# Editing a minibinder against a Bacillaceae regulatory protein

The target is a regulatory protein from Bacillaceae, possibly just one domain of it.

Target sequence: MNSYLTVKDLLQRKHFENIEVIAGKEGLSRLVKWVHVVDVTKIRNLLNGNELILSTGLAWKEDKAMFLSVVEQLIESQASGLCIEIGTYTTFLPEEIIELANEQQFPIILF

Starting binder: DREEKELEAFRDYVDRMFNEDGDGFSIEAWPGRNKNGERIFVAKVTSPEGKVVFMSFYPKDDPTLSLEQ

All structures and binding changes here are computed predictions, not lab measurements.

## The first helix and the edge strand

The first candidate is F18Y. Binder Phe18, in the first helix, rests against target Leu10 and Arg13. With F18Y in place, predicted binding is weaker than for the starting design, which remains the current lead. Tyrosine keeps the same partners, though binder Val53 loses target Val32. My guess is that the added hydroxyl fits poorly beside the greasy leucine.

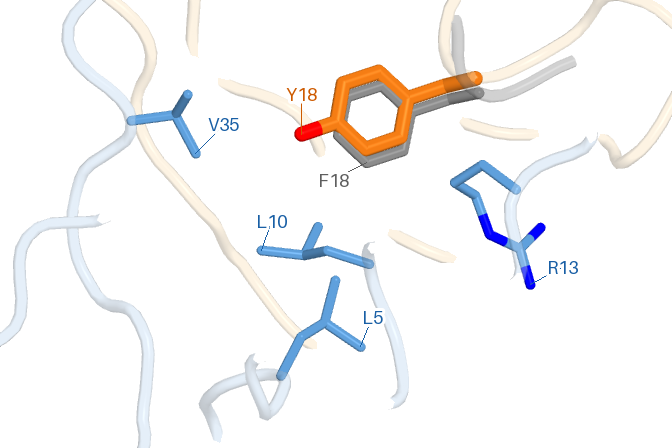
F18Y near target Leu10 and Arg13, with the old side chain gray, the new one orange and target residues blue. In every panel, a dashed line is a polar contact in that particular model; the text follows the consensus of the predictions, so the two can differ.

Next come G22D, V53I and L67F. Binder Gly22 is off the interface, Val53 in the third strand contacts target Leu5, Val32 and Trp34, and Leu67 in the second helix meets target Asp39. For this variant, the modelled strength of binding persists, and the lead stays. Ile53 shifts toward target Leu10 and Val35 while keeping Val32, and Phe67 loses contact. Trading one set of hydrophobic neighbors for another may simply break even.

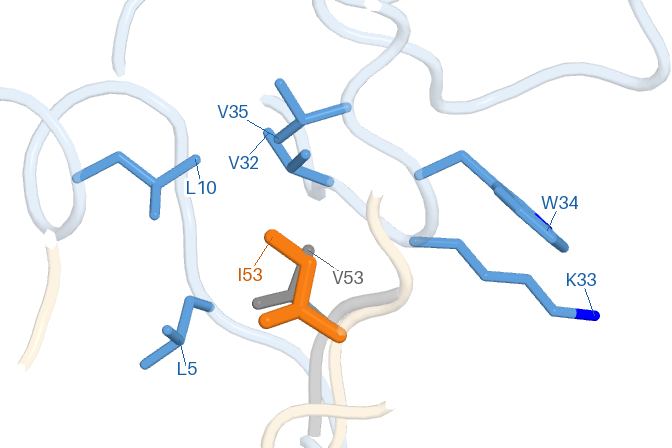
V53I among target Leu5, Leu10, Val32, Trp34 and Val35.

Then we have N36F, S56M and L67A. Binder Asn36 grazes target Asn45, and Leu67 meets target Asp39. Binder Ser56 lies against target Trp34, hydrogen-bonds to His36 and pairs its backbone with Val35 and Val37. The way I see it, this set is a non-event for predicted binding. Phe36 settles against the asparagine and Ala67 loses contact. Met56 gives up the histidine hydrogen bond but keeps the backbone pairing, which probably matters more.

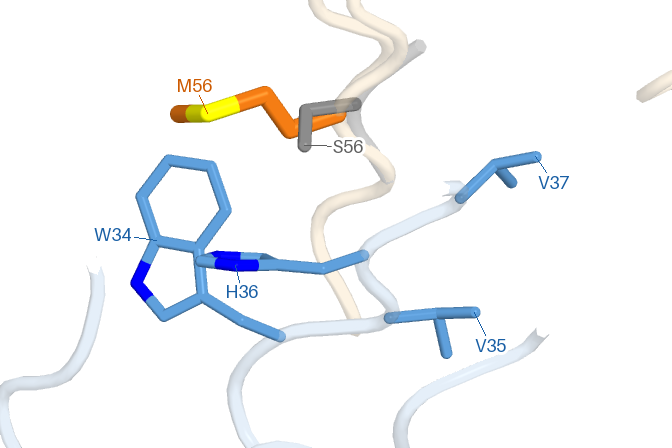
S56M beside target Trp34, Val35, His36 and Val37.

Another candidate combines D21V, K35D and K51E. Binder Asp21 touches target Lys14, binder Lys35 hydrogen-bonds to target Asn45 and Asn48, and binder Lys51 lies along target Ser3, Tyr4 and Leu5. With these edits, the binder is expected to grip the target about the same. Val21 keeps its neighbor, Asp35 loses the hydrogen bonds, and Glu51 approaches the like-charged target Asp9. Binder Tyr13 newly reaches target His15, which might offset the losses.

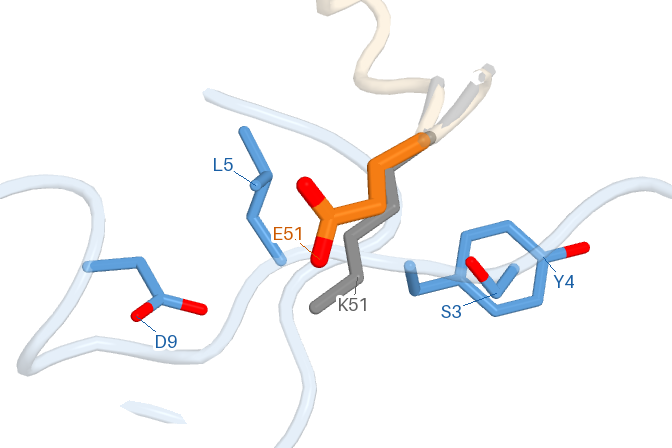
K51E near target Ser3, Tyr4, Leu5 and Asp9.

## The second helix and neighboring contacts

Now take V52E, P63A and E68I. Binder Val52 makes a backbone hydrogen bond with target Ser3, while Pro63 and Glu68 in the second helix have no lasting partners. With all three in place, computed binding is stronger, and this becomes the current lead. Glu52 only skims the target and Ile68 stays clear, but Ala63 meets target Leu58. Binder Thr64 gains target Val37, and binder Tyr13 hydrogen-bonds to target His15. Removing proline may let the helix seat better, though no edit is tested alone.

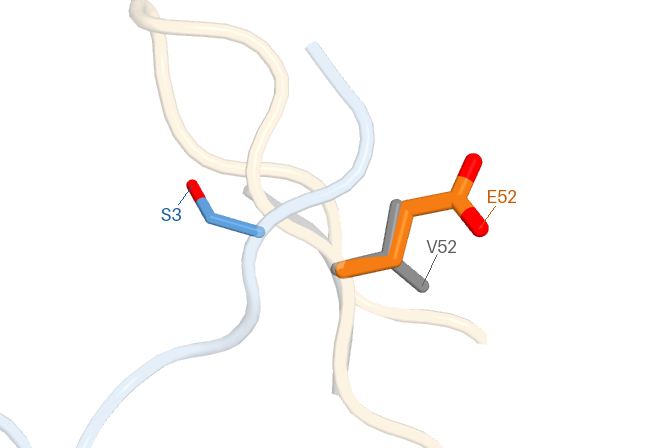
V52E next to target Ser3.

On that lead come Y13T, V53Y, S56I and L67I. Binder Tyr13 holds target His15, Val53 touches target Leu5 and Trp34, Ser56 hydrogen-bonds to target His36, and Leu67 now sits against target Thr56 and Glu85. For this variant, the predicted strength of binding shrinks sharply. Thr13 loses the histidine, Tyr53 swings toward target Tyr4 and Leu5, and Ile56 keeps its backbone pairing without the side-chain hydrogen bond. Ile67 actually gains neighbors, so extra contacts guarantee nothing. Binder Val42 and Tyr53 both miss target Trp34, and I suspect that, along with losing the Tyr13 ring, contributes.

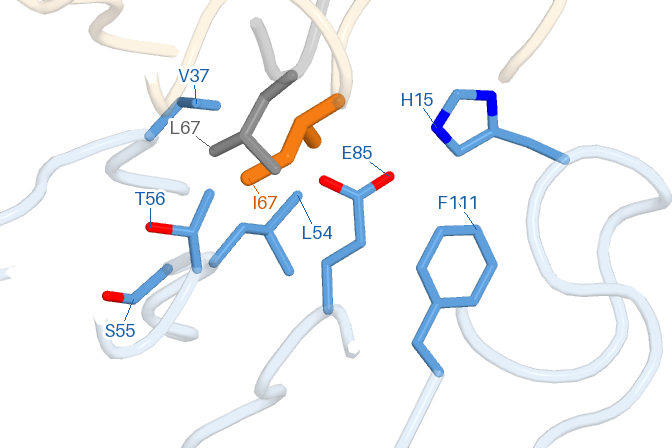
L67I with target His15, Val37, Leu54, Thr56 and Glu85.

Next is D21A, V42I, E49Y and T64G. Binder Asp21 touches target Lys14, Val42 touches target Trp34, Glu49 is uninvolved, and Thr64 covers target Val37 and Val38. As I read the prediction, this is a non-event for binding. Ile42 keeps the tryptophan, while Ala21 and Gly64 give up most of their contact. Binder Asp61 gains a hydrogen bond to the backbone of target Asp39, perhaps compensating.

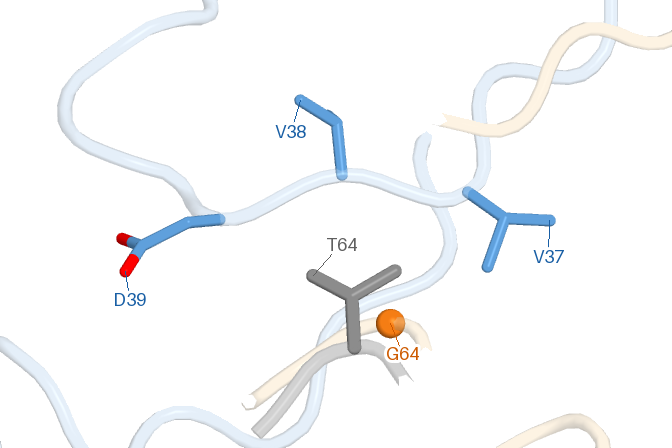
T64G near target Val37, Val38 and Asp39.

The following candidate carries F18D, N36Q and T64N. Binder Phe18 contacts target Leu10 and Arg13, Asn36 brushes target Asn45, and Thr64 covers target Val37 and Val38. With these edits, the binder grips the target far worse in the model. Asp18 forms a salt bridge with the arginine but abandons the leucine, Gln36 stays marginal, and Asn64 keeps only Val38. Since glycine at 64 is tolerated in the previous set and tyrosine at 18 hurts alone, I suspect position 18 needs a nonpolar ring.

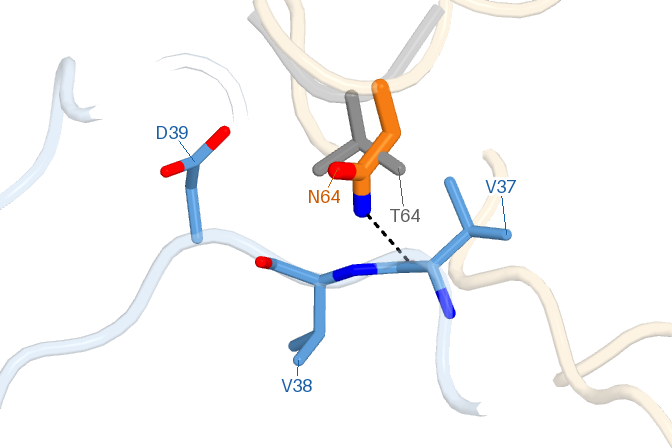
T64N beside target Val37, Val38 and Asp39.

Then come E20L, F25R and F54Y. In the binder, Glu20 touches target Lys14, Phe25 grazes target Leu5 and Arg13, and Phe54 lies against target Trp34 while pairing with the backbone of Lys33 and Val35. With this trio in place, predicted binding is weaker than for the current lead. Leu20 and Tyr54 keep those contacts, but Arg25 puts a positive charge near target Arg13. Repulsion is a plausible cause, as is binder Val53 slipping off the tryptophan.

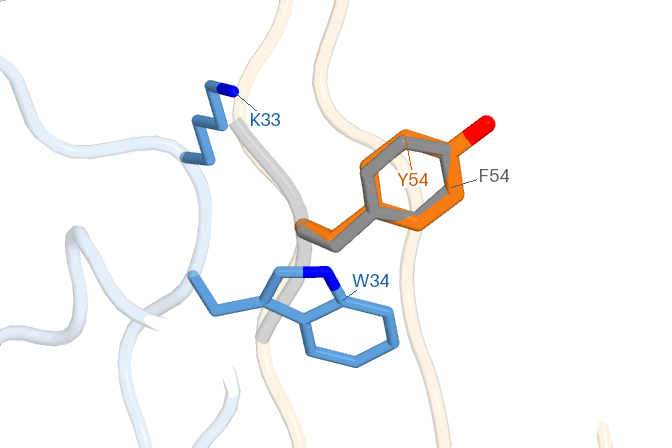
F54Y alongside target Lys33 and Trp34.

S66R is a single edit in the second helix, where binder Ser66 only brushes target Thr56. For the S66R variant, the computed strength of binding grows, making it the current lead. Arg66 forms a salt bridge with target Glu85, suggesting that a long, positive side chain reaches an acid that serine cannot. Binder Met17 also gains target Phe16 and binder Asp61 bonds to the target Asp39 backbone, although binder Tyr13 loses its hydrogen bond.

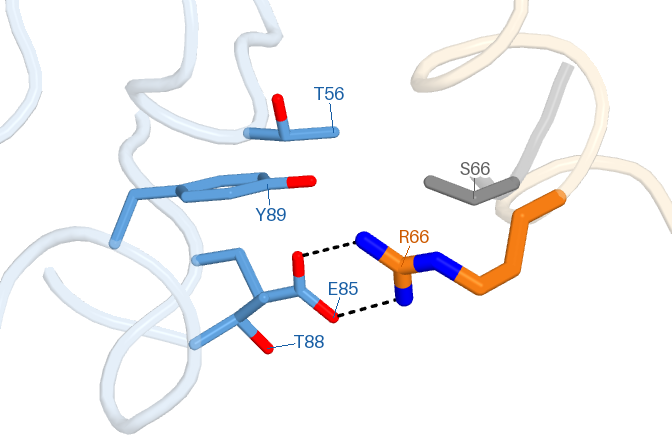
S66R near target Thr56, Glu85, Thr88 and Tyr89.

## The strand pairing and its flanks

Now consider E52V, V53I, Y58N and R66S. Binder Glu52 pairs with the backbone of target Ser3, Val53 contacts target Leu5, Val32 and Trp34, Tyr58 contacts target Val38 and Leu46, and Arg66 bridges to target Glu85. The way I see it, the set is a wash for predicted binding. Ile53 again shifts toward target Leu10 and Val35, and the other three barely reach the target. New contacts, including binder Asn34 with target Leu46, may compensate. Either way, the salt bridge looks dispensable in this combination.

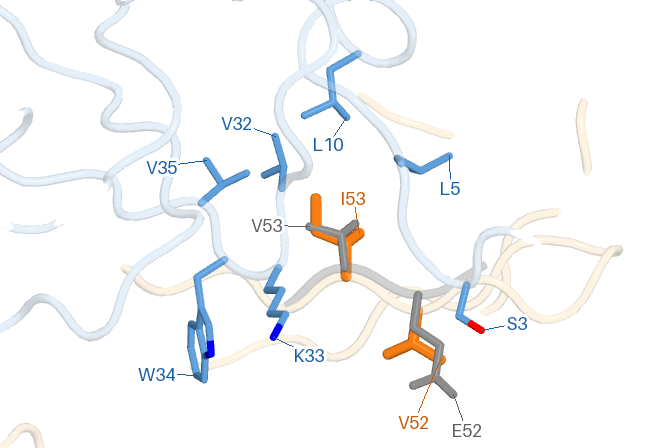
V53I and E52V near target Ser3, Leu5, Leu10, Val32 and Trp34.

Next are A9M, G24N, F54S and D61Q. Binder Ala9 and Gly24 are off the interface, Phe54 pairs with the target strand beside Trp34, and Asp61 hydrogen-bonds to the backbone of target Asp39. With these edits, the binder is predicted to grip the target better, and it takes over as the current lead. Met9 and Asn24 make no contact, and Ser54 keeps what phenylalanine had. Gln61 keeps the hydrogen bond and nestles against the aspartate, perhaps more easily without a negative charge. Binder Tyr13 also regains its bond to target His15. I can't assign the credit to one edit.

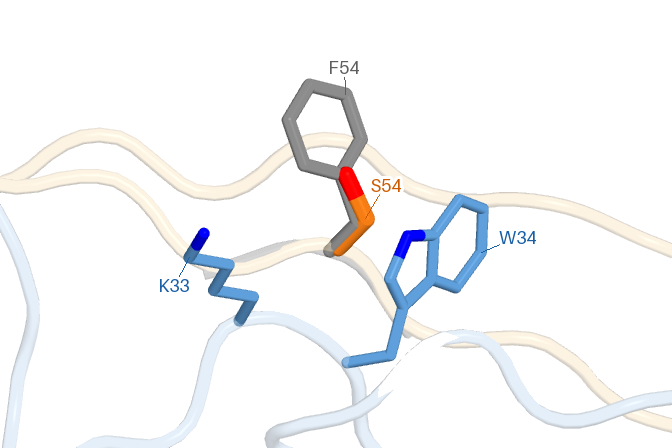
F54S beside target Lys33 and Trp34.

N34E changes only binder Asn34, which sits in the first strand against target Leu46. With N34E in place, modelled binding is about the same as for the current lead. Glu34 loses that contact, and binder Lys35 lets go of target Asn48, so this flank probably contributes little.

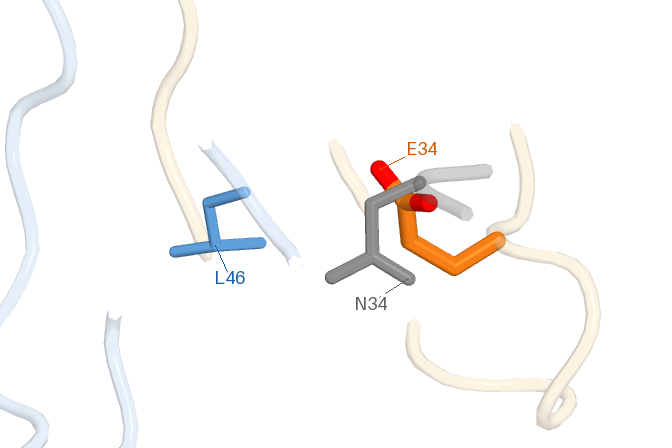
N34E near target Leu46.

Another candidate pairs R2E with three reversions, S54F, Q61D and R66S. Binder Arg2 has no target partner, Ser54 pairs with the target strand, Gln61 holds target Asp39, and Arg66 by now only skims target Glu85, Thr88 and Tyr89. For this variant, the expected strength of binding shrinks. Phe54 keeps the pairing, Glu2 and Ser66 touch nothing, and Asp61 sits near the like-charged aspartate without the hydrogen bond. Making the binder more negative near target acids is my likeliest explanation.

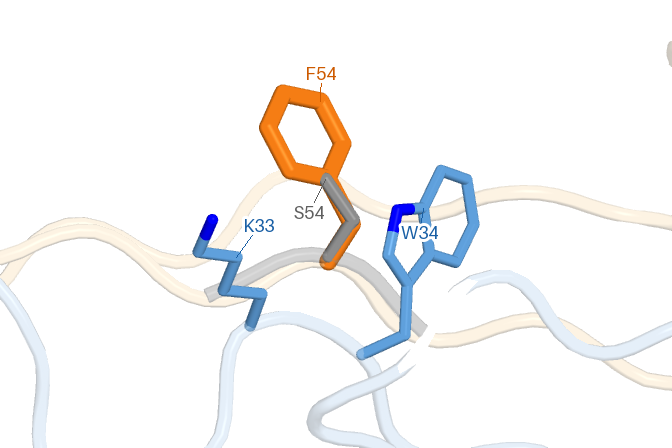
S54F next to target Lys33 and Trp34.

Then there are D21E, S54W, F57I and Y58D. Binder Asp21 now salt-bridges to target Arg13 and bonds to the Lys14 backbone. Along the binder strand, Ser54 adjoins target Trp34, Phe57 touches target Val37, and Tyr58 pairs with Val37 and touches Val38. To my eye, this is a non-event for predicted binding. Glu21 loses the salt bridge and Asp58 loses Val38, while Ile57 keeps its valine. Even bulky Trp54 leaves the backbone pairing intact, which likely explains the tolerance.

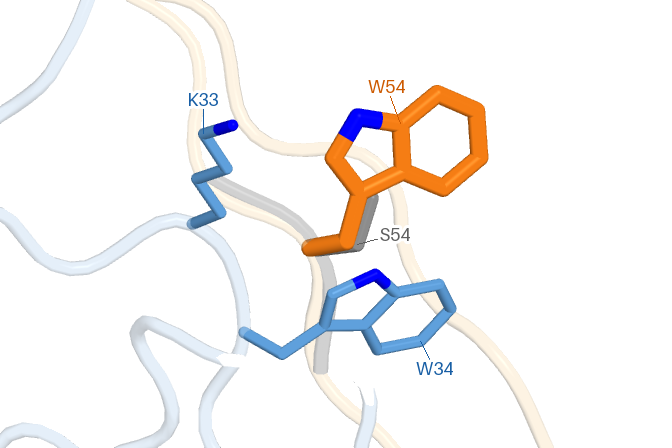
S54W alongside target Lys33 and Trp34.

Now take K35E, T64S, R66Q and L67I. Binder Lys35 hydrogen-bonds to target Asn48, Thr64 covers target Val37 through Asp39, Arg66 skims target Glu85, and Leu67 contacts target Thr56 and Phe111. With these edits, the binder grips the target worse in the prediction. Glu35 detaches, Ser64 makes only glancing contact, Gln66 hydrogen-bonds to target Thr88, and Ile67 trades Phe111 for Val37 and Ser55. Losses at 35 and 64 are tolerated in earlier candidates, so I suspect an accumulated loosening of the second helix.

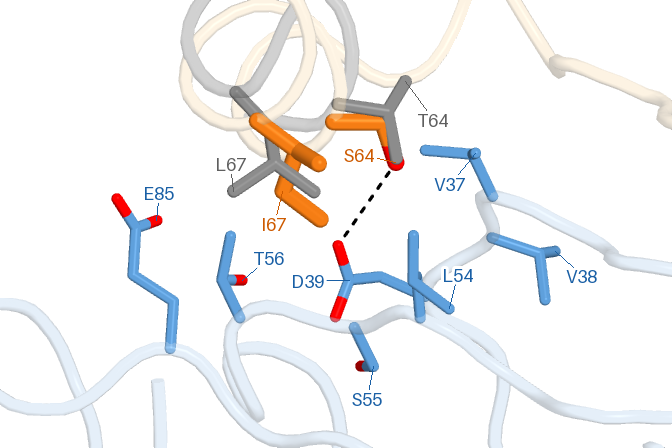
L67I and T64S near target Val37, Val38, Asp39 and Thr56.

Next come E52V, S54F, F57Y and Y58D. Binder Glu52 and Ser54 pair with the target backbone, Phe57 touches target Val37, and Tyr58 engages target Val37 and Val38. With this set in place, computed binding is about the same as for the current lead. Val52, Phe54 and Tyr57 keep their partners, Asp58 mostly lets go, and binder Lys35 picks up target Asn45. This suggests that S54F is not the main cause of the earlier drop with the reversions.

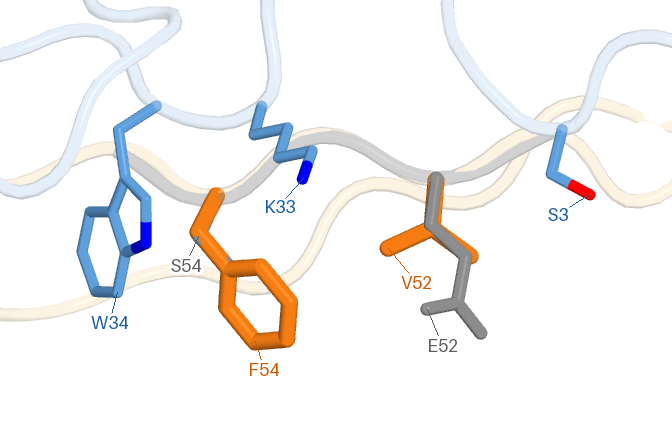
S54F and E52V near target Ser3, Lys33 and Trp34.

## The whole interface

The best design overall is the lead carrying V52E, P63A, E68I, S66R, A9M, G24N, F54S and D61Q. It is predicted to bind far better than the start, with a confidently modelled interface.

Final binder: DREEKELEMFRDYVDRMFNEDGDNFSIEAWPGRNKNGERIFVAKVTSPEGKEVSMSFYPKQDATLRLIQ

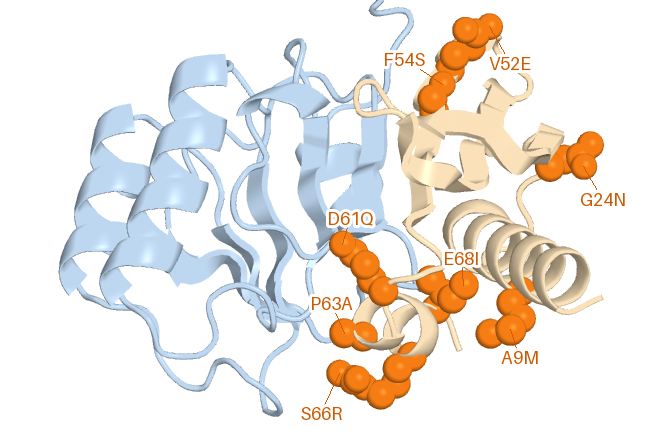
The final complex, with the target pale blue, the binder pale orange and side chains that differ from the start as orange spheres.

The predictions favor a binder strand, positions 52 to 58, that pairs its backbone with target Ser3, Lys33, Val35 and Val37. Its side chains are fairly forgiving: position 54 accepts serine or large rings, while 53 suits valine or isoleucine.

Around target Leu10, Arg13 and His15, they favor Phe18 on the binder, supported by Tyr13, Met17 and the acidic Asp21 and Asp23. Avoid making position 18 more polar, and be wary of a positive charge at 25.

In and near the second helix, the favored arrangement is neutral Gln61 beside target Asp39, small Ala63 against target Leu58, Thr64 over the target valines and Leu67 against target Phe111. Arg66 near target Glu85 has the only predicted gain traced to a single edit, although its salt bridge does not last in the final model. I would keep extra negative charge away from these target acids and be cautious with isoleucine at 67, which appears only in candidates with weaker predicted binding.